The surface this nanobody covers is a patch made mostly of loops on a fimbrial-type adhesion domain-containing protein from Photobacterium. It presents a tryptophan flanked by nonpolar side chains, a polar stretch and a lysine.

Target sequence: MTLVNEIKKTSINITGNVIDNSCEVVPNNIDVNLFNNPLKQLSYKGAVTANVLFSINLIHCGDSVKAIKVVYKGEEDNIDKNLLAINKVPGSTEGVAIQLLNSNKIQKPINQLMNNTQWIPLHPGSNVINYYARLKATTNKVIYGHVRSQAIFNIEYL

Starting nanobody: QVQLQESGGGLVQAGGSLRLSCAVSGITVSTNDLYWYRQAPGKQRELVAIIFNSGYTVYADSAKGRFTISRDNTKNTVYLQMDNLKPEDTAVYYCNAFKGPDEYWGQGTQVTVSS

A model of the two together, with the target as the first chain:
């Protein structure tokens, strides 16, 4: 039994919803482990944990491929609607949500409209699109527990 | 604040050329991605060209080979050179950019291509 004030069992399952096969998306099911985080790291509203890299891999992109847009869909946090909500089950942490970041570490809002989304360049062959996830305190008093959540990414090809 | 101001539109005969300009303030064209879109009457706004901050350029199929996006870092301006214009290129052309998560649009400039 661990009695340390930590957020534990932190993971996000991210699945891909791809309709156009200009490239192959691999993997289309990503598990992101946010690790254990001491509660003191989230001691005030807006406090964040370390960035955790995850990637969408596009392979076998043909010569005509140009660019894509990526959006993440999921349940919005009630306090900060840009953040991905965590599942509300017994033993879940409170006062925390998941912040997604693009490759430049700029916030990637959940449920962003495709029209409001920047294009990402693609080249023929293989492309890796990097993202980060982290926990973000939505209140000044985070209650320790575990974190589970899920999101779907959607891709629009140019 | 970010401001985008298009100019250079007008009436031109098919086969002619126009050069659109987008004067940019509030962000630097050499370190940001810049876009040209267009919207014809009754149609959805569509991408025409991108210049990424790296200098890499991408064109929609309808523009490839005829249009060239470029930038002048000293004037903080983005251009769209349009050659061999066709009546189907008739549209309002918009400059577009982001500053962080926020998206900005110019007011547009009308391009009309007569047959």
């Amino acid at each position: 039994m661990t009695l340390v004030n930590e957020i534990k069992k932190t993971s996000i399952n991210i699945t891909g919803n791809v309709i156009d096969n200009s490239c192959e998306v691999v993997p289309n099911n990503i598990d992101v482990n946010l690790f254990n985080n001491p509660l003191k790291q989230l001691s005030y509203k807006g406090a964040v944990t370390a960035n955790v890299l995850f990637s969408i891999n596009l392979i076998h992109c043909g010569d005509s491929v140009k660019a894509i847009k990526v959006v993440y869909k999921g349940e919005e946090d009630n306090i900060d609607k840009n953040l991905l909500a965590i599942n509300k089950v017994p033993g879940s942490t409170e006062g925390v949500a998941i912040q997604l970041l693009n490759s430049n570490k700029i916030q990637k809002p959940i449920n962003q409209l495709m029209n409001n989304t920047q294009w990402i360049p693609l080249h023929p062959g293989s492309n890796v699109i990097n993202y980060y996830a982290r926990l973000k305190a939505t209140t000044n008093k985070v209650i320790y527990g575990h974190v589970r959540s899920q999101a779907i990414f959607n891709i629009e090809y140019l | 604040q970010v401001q985008l101001q298009e100019s250079g539109g007008g009436l031109v005969q098919a086969g002619g050329s126009l050069r659109l300009s987008c004067a940019v303030s509030g962000i630097t064209v050499s370190t940001n991605d810049l876009y040209w879109y267009r919207q014809a009457p009754g149609k959805q706004r569509e991408l025409v060209a991108i210049i990424f901050n790296s200098g890499y350029t991408v064109y929609a199929d309808s523009a490839k080979g005829r249009f060239t996006i470029s930038r002048d870092n000293t004037k903080n301006t983005v251009y769209l050179q349009m050659d061999n214009l066709k009546p189907e290129d008739t549209a309002v052309y918009y400059c577009n950019a982001f500053k962080g998560p926020d998206e900005y649009w110019g007011q547009g400039t009308q391009v009309t291509v007569s047959s």

Numbering runs sequentially along each chain and follows no antibody scheme. At the start, binder residues Tyr35, Leu47, Ile50 and Phe52 gather around target Trp119, and binder Tyr37 hydrogen-bonds to it. Binder Asp61 forms a salt bridge with target Lys66.

Each step tests a swap in the binder against the incumbent, the best design so far. All structures and outcomes are computed predictions, and none has been confirmed by experiment.

## Step 1: p.Phe98Tyr

Problem: Should p.Phe98Tyr be considered a predicted gain-of-binding variant?

Solution: No, it is predicted to lose binding heavily. Phe98, in the binder's CDR3 loop, rests against target Asn116, Thr117 and Gln118. With a hydroxyl added to its ring, the nanobody cannot be placed reliably, so no new contacts explain the loss. The starting design remains the incumbent.

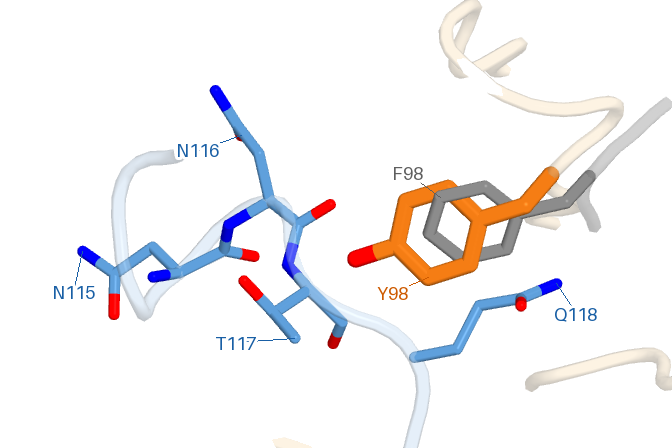
The p.Phe98Tyr swap, with the old side chain in gray, the new one in orange and target Asn115, Asn116, Thr117 and Gln118 in blue. Only one of the repeated predictions is pictured each time, with dashes for its possible hydrogen bonds; the text follows the consensus of the predictions, so the two can differ.

## Step 2: p.Phe98His

Problem: What is the predicted binding verdict on p.Phe98His?

Solution: Unfavorable, with much weaker binding expected. Histidine offers a smaller, more polar ring, and the modelled complex is again uncertain. Although target Asn116, Thr117 and Gln118 are polar, their carbon atoms may be better covered by a nonpolar ring.

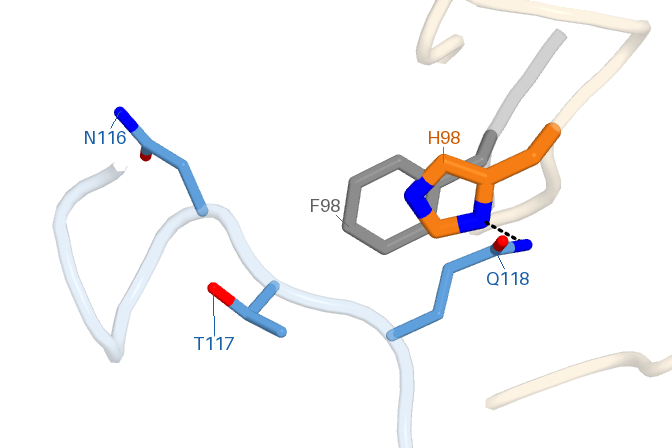
The p.Phe98His swap beside target Asn116, Thr117 and Gln118.

## Step 3: p.Tyr59Trp

Problem: Is p.Tyr59Trp expected to give the target a stronger partner than the incumbent?

Solution: No, a roughly equivalent one is predicted. Tyr59 in the binder's CDR2 hydrogen-bonds through its backbone to target Lys66, whereas tryptophan only grazes that lysine. Neither the bond nor the particular ring seems decisive, and the swap is not kept.

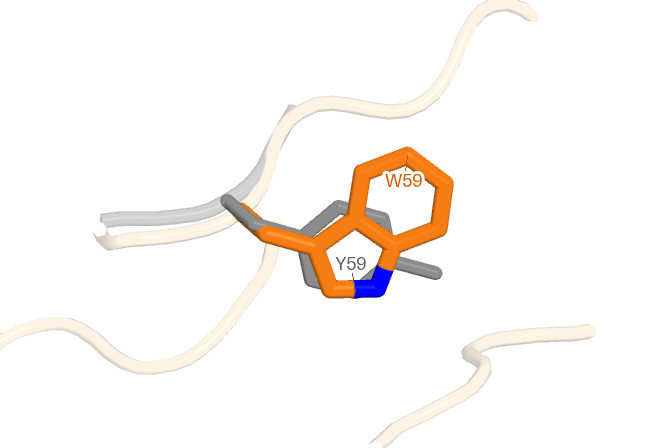
The p.Tyr59Trp swap, with no target residue near enough to be drawn.

## Step 4: p.Ile50Pro

Problem: A binder must at least match the incumbent. Is p.Ile50Pro predicted to clear that bar?

Solution: No, its predicted binding falls far short. Ile50 in the binder's CDR2 leans on target Trp119, and the proline variant yields no dependable arrangement of the complex. Proline restricts the backbone and lacks an amide hydrogen, so it may distort this part of the nanobody.

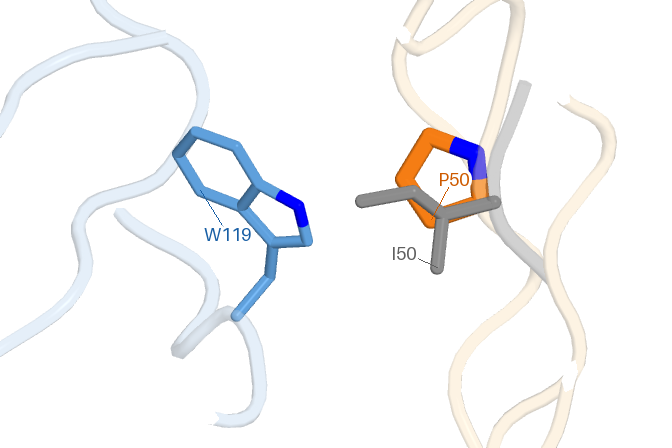
The p.Ile50Pro swap next to target Trp119.

## Step 5: p.Gly100Val

Problem: Does p.Gly100Val count as a predicted gain-of-binding variant?

Solution: No, it shows a large loss of computed binding. Gly100 in the binder's CDR3 only brushes target Ile106 and Gln118, yet valine leaves the binding geometry unresolved. Such light contacts do not explain the loss. The loop may need a bend or a close approach that glycine allows.

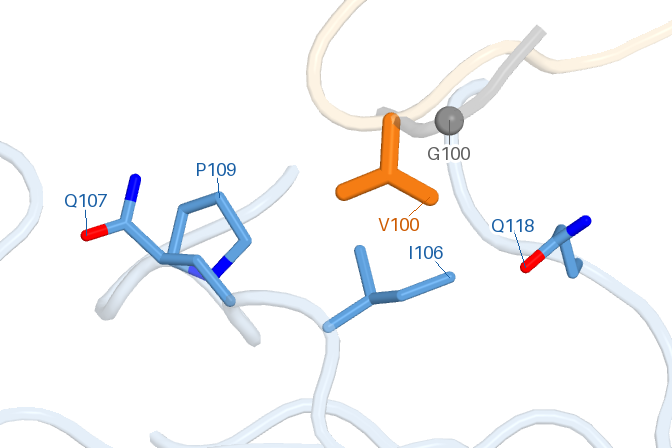
The p.Gly100Val swap near target Ile106, Gln107, Pro109 and Gln118.

## Step 6: p.Pro101Tyr

Problem: What verdict does the prediction give on p.Pro101Tyr?

Solution: Favorable, with much stronger modelled binding. Pro101 in the binder's CDR3 scarcely reaches target Ile106. Tyrosine hydrogen-bonds to target Asn82 and Gln107 and lies against Gln107 and Pro109, while binder Glu103 gains a hydrogen bond to target Asn116. A ring tipped with a hydroxyl plausibly suits this mix of proline and amides. This variant becomes the incumbent.

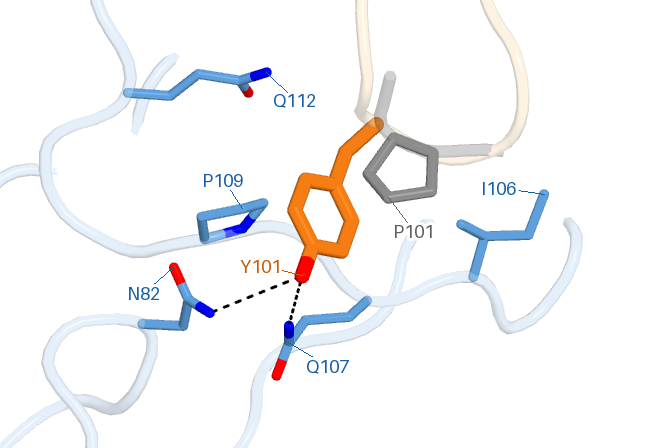
The p.Pro101Tyr swap among target Asn82, Ile106, Gln107, Pro109 and Gln112.

## Step 7: p.Phe98Tyr

Problem: With binder Tyr101 in place, is p.Phe98Tyr expected to give the target a stronger partner?

Solution: No, a far weaker one is predicted. Tyrosine keeps phenylalanine's contact with target Asn116 and Gln118 and hydrogen-bonds to the Asn116 backbone, but loses Thr117. Binder Glu103 also loses its bond to target Asn116, while binder Val58 gains contact with target Leu158. The new interactions apparently cannot repay a disturbed CDR3 fit.

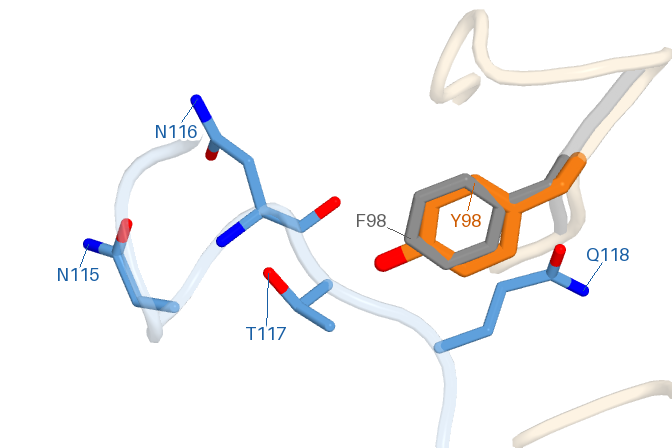
The p.Phe98Tyr swap alongside target Asn115, Asn116, Thr117 and Gln118.

## Step 8: p.Gly100Val

Problem: The incumbent carrying Tyr101 sets the bar. Is adding p.Gly100Val predicted to clear it?

Solution: No, modelled binding falls far below it. Glycine's faint contact with target Ile106 and Gln118 again gives way to a complex with no trustworthy placement. Valine fares badly with either proline or tyrosine next door, which suggests a constraint at binder position 100 itself.

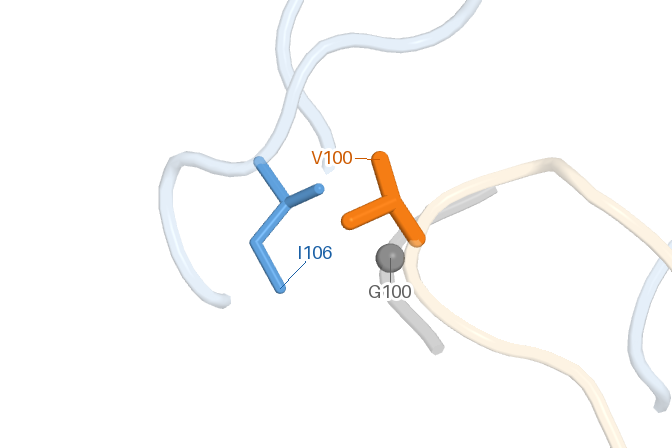
The p.Gly100Val swap beside target Ile106.

## Step 9: p.Glu103Gln

Problem: Should p.Glu103Gln be classed as a predicted gain-of-binding variant?

Solution: Yes, it is predicted to gain binding. Glu103 in the binder's CDR3 hydrogen-bonds to target Asn116. Glutamine keeps that link, settles against Asn116 and also bonds to the backbone of target Asn115. Its neutral amide can donate hydrogen bonds, which a carboxylate cannot, and this probably suits the uncharged polar loop. The incumbent now carries Tyr101 and Gln103.

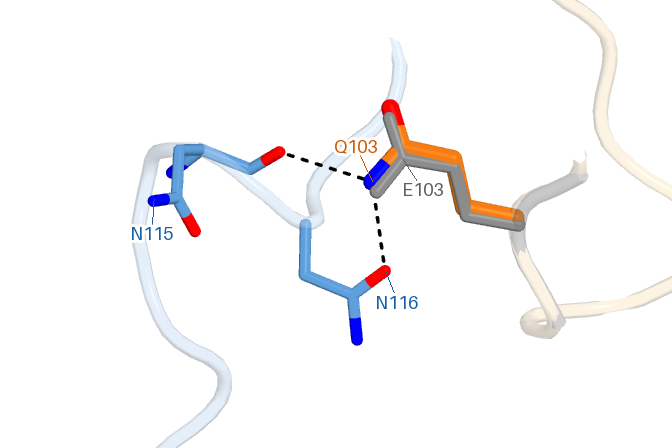
The p.Glu103Gln swap with target Asn115 and Asn116.

## Step 10: p.Phe52Ile

Problem: What is the computed binding verdict on p.Phe52Ile?

Solution: Unfavorable, with far weaker predicted binding. Phe52 in the binder's CDR2 spans target Trp119, Ile120 and Pro121, but isoleucine reaches only Pro121, probably because it lacks the broad ring. Hydrogen bonds from binder Tyr59 to target Lys66 and from binder Tyr101 to target Asn82 disappear. Binder Tyr35 gains a bond to target Gln118 and binder Val58 meets target Pro121, without making up the loss.

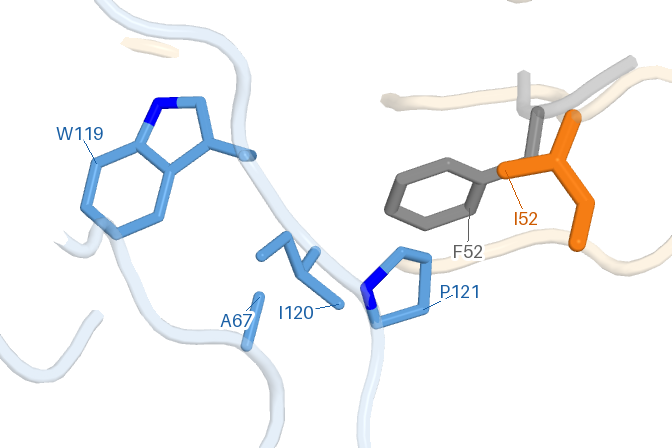
The p.Phe52Ile swap near target Ala67, Trp119, Ile120 and Pro121.

## Step 11: p.Ile50Val

Problem: Does p.Ile50Val give the target a stronger predicted partner than the incumbent?

Solution: No, a weaker one is expected. Valine is a carbon shorter than isoleucine and no longer stays in contact with target Trp119, although binder Tyr35 gains a hydrogen bond to that residue's backbone. Together with the proline result, this suggests that the position needs isoleucine's nonpolar reach.

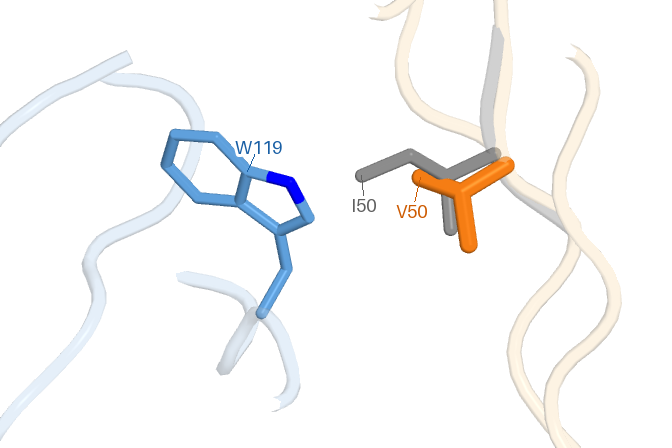
The p.Ile50Val swap beside target Trp119.

## Step 12: p.Phe52Tyr

Problem: Is p.Phe52Tyr predicted to bind at least as well as the incumbent?

Solution: No, it is predicted to fall short by a wide margin. Tyrosine stays against target Pro121 and hydrogen-bonds to the Trp119 backbone, but gives up phenylalanine's snug fit with Trp119 and Ile120. Accommodating the hydroxyl may pull the ring off this nonpolar surface.

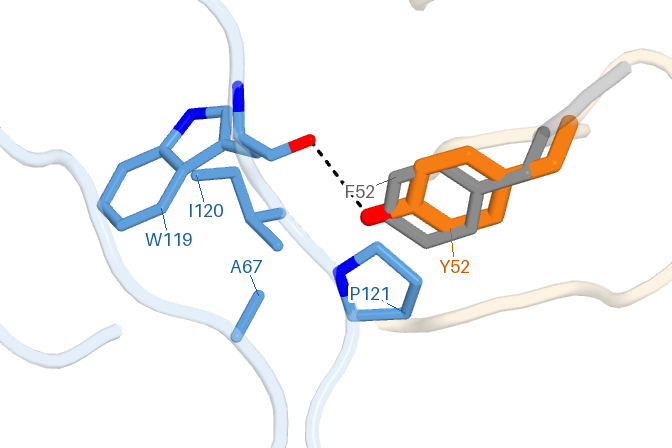
The p.Phe52Tyr swap among target Ala67, Trp119, Ile120 and Pro121.

## Step 13: p.Tyr35Phe

Problem: Is p.Tyr35Phe expected to be a gain-of-binding variant?

Solution: No, predicted binding drops sharply. Tyr35 in the binder's CDR1 sits against target Trp119, and so does phenylalanine, so the contacts leave the result unexplained. The missing hydroxyl might help orient the ring or support neighboring binder residues.

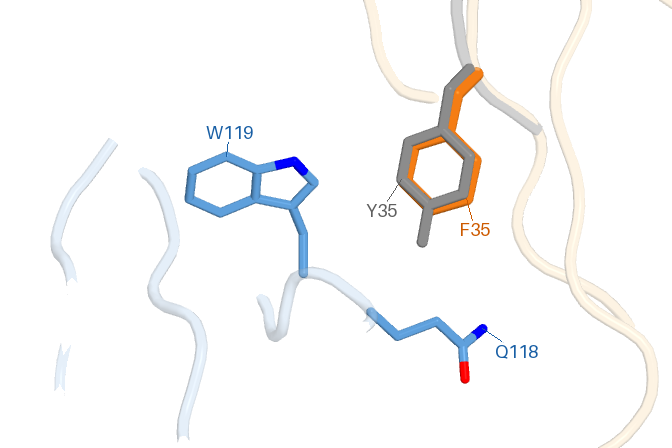
The p.Tyr35Phe swap next to target Gln118 and Trp119.

## Step 14: p.Tyr101Gln

Problem: What is the modelled binding verdict on p.Tyr101Gln?

Solution: Unfavorable, with weaker binding predicted. Glutamine preserves tyrosine's hydrogen bond to target Gln107 and its contact with Gln107 and Pro109, but drops the bond to Asn82. Binder Gln103 no longer nestles against target Asn116, while binder Val58 picks up target Leu158. Tyrosine's length and rigidity probably help it span this patch.

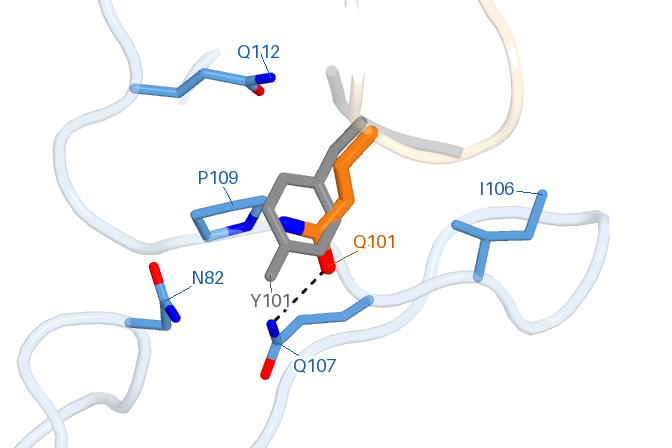
The p.Tyr101Gln swap near target Asn82, Ile106, Gln107, Pro109 and Gln112.

## Step 15: p.Tyr56Lys

Problem: Is p.Tyr56Lys predicted to offer the target a stronger partner than the incumbent?

Solution: No, the computed binding is about the same. Tyr56 in the binder's CDR2 lies against target Pro121 and His123. Lysine retains Pro121 and trades His123 for a hydrogen bond to the backbone of target Leu122. The exchange appears to balance out, and the incumbent keeps Tyr56.

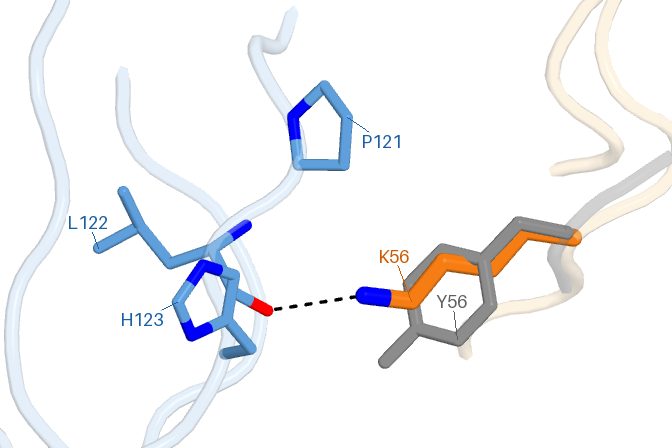
The p.Tyr56Lys swap alongside target Pro121, Leu122 and His123.

## Step 16: p.Phe52Met

Problem: With the incumbent as the bar, is p.Phe52Met expected to clear it?

Solution: No, its predicted binding falls far short. Methionine holds on to target Pro121 but loses phenylalanine's contact with Trp119 and Ile120. As with isoleucine, being nonpolar seems insufficient without a flat ring, and the incumbent stands.

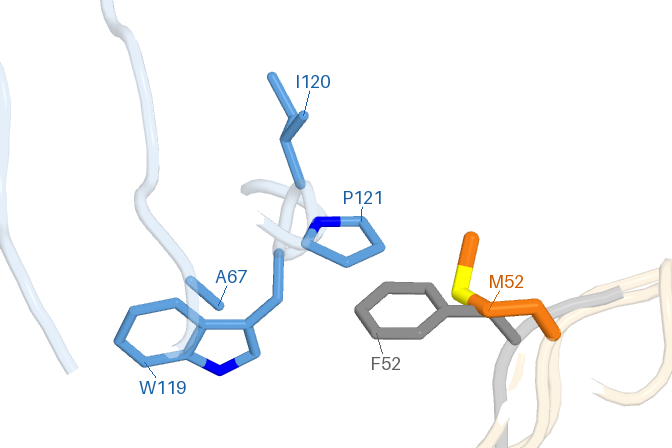
The p.Phe52Met swap with target Ala67, Trp119, Ile120 and Pro121.

## What this target wants

The best design overall carries p.Pro101Tyr and p.Glu103Gln and is predicted to bind far better than the starting nanobody, with a confidently modelled interface.

Final nanobody: QVQLQESGGGLVQAGGSLRLSCAVSGITVSTNDLYWYRQAPGKQRELVAIIFNSGYTVYADSAKGRFTISRDNTKNTVYLQMDNLKPEDTAVYYCNAFKGYDQYWGQGTQVTVSS

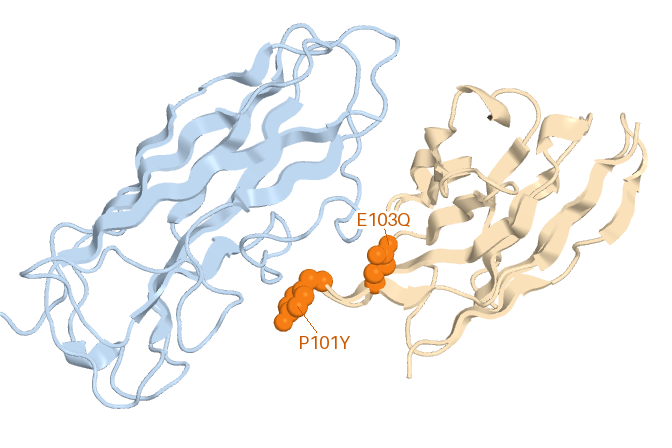
The whole final complex, with the target in pale blue, the binder in pale orange and the side chains from p.Pro101Tyr and p.Glu103Gln as orange spheres.

The predictions favor a close aromatic and aliphatic fit around target Trp119, Ile120 and Pro121. On the binder, that means tyrosine with its hydroxyl at 35, the full length of isoleucine at 50 and a plain phenyl ring at 52. Binder Tyr37 and Leu47 also engage target Trp119, and binder Val58 and Asp61 engage target Lys66, but these positions are untested.

In the binder's CDR3, the predictions favor phenylalanine at 98 against target Asn116 to Gln118, and glycine at 100. They reward tyrosine at 101 to reach target Asn82, Gln107 and Pro109, and a neutral amide at 103 for target Asn115 and Asn116. In CDR2, binder positions 56 and 59 tolerate lysine and tryptophan respectively, with no clear benefit.

The predictions argue against polar rings at binder positions 52 and 98, aliphatic replacements at 52, proline or valine at 50, and valine at 100. They also disfavor gaining a hydrogen bond at the cost of a close fit at 52 or 98.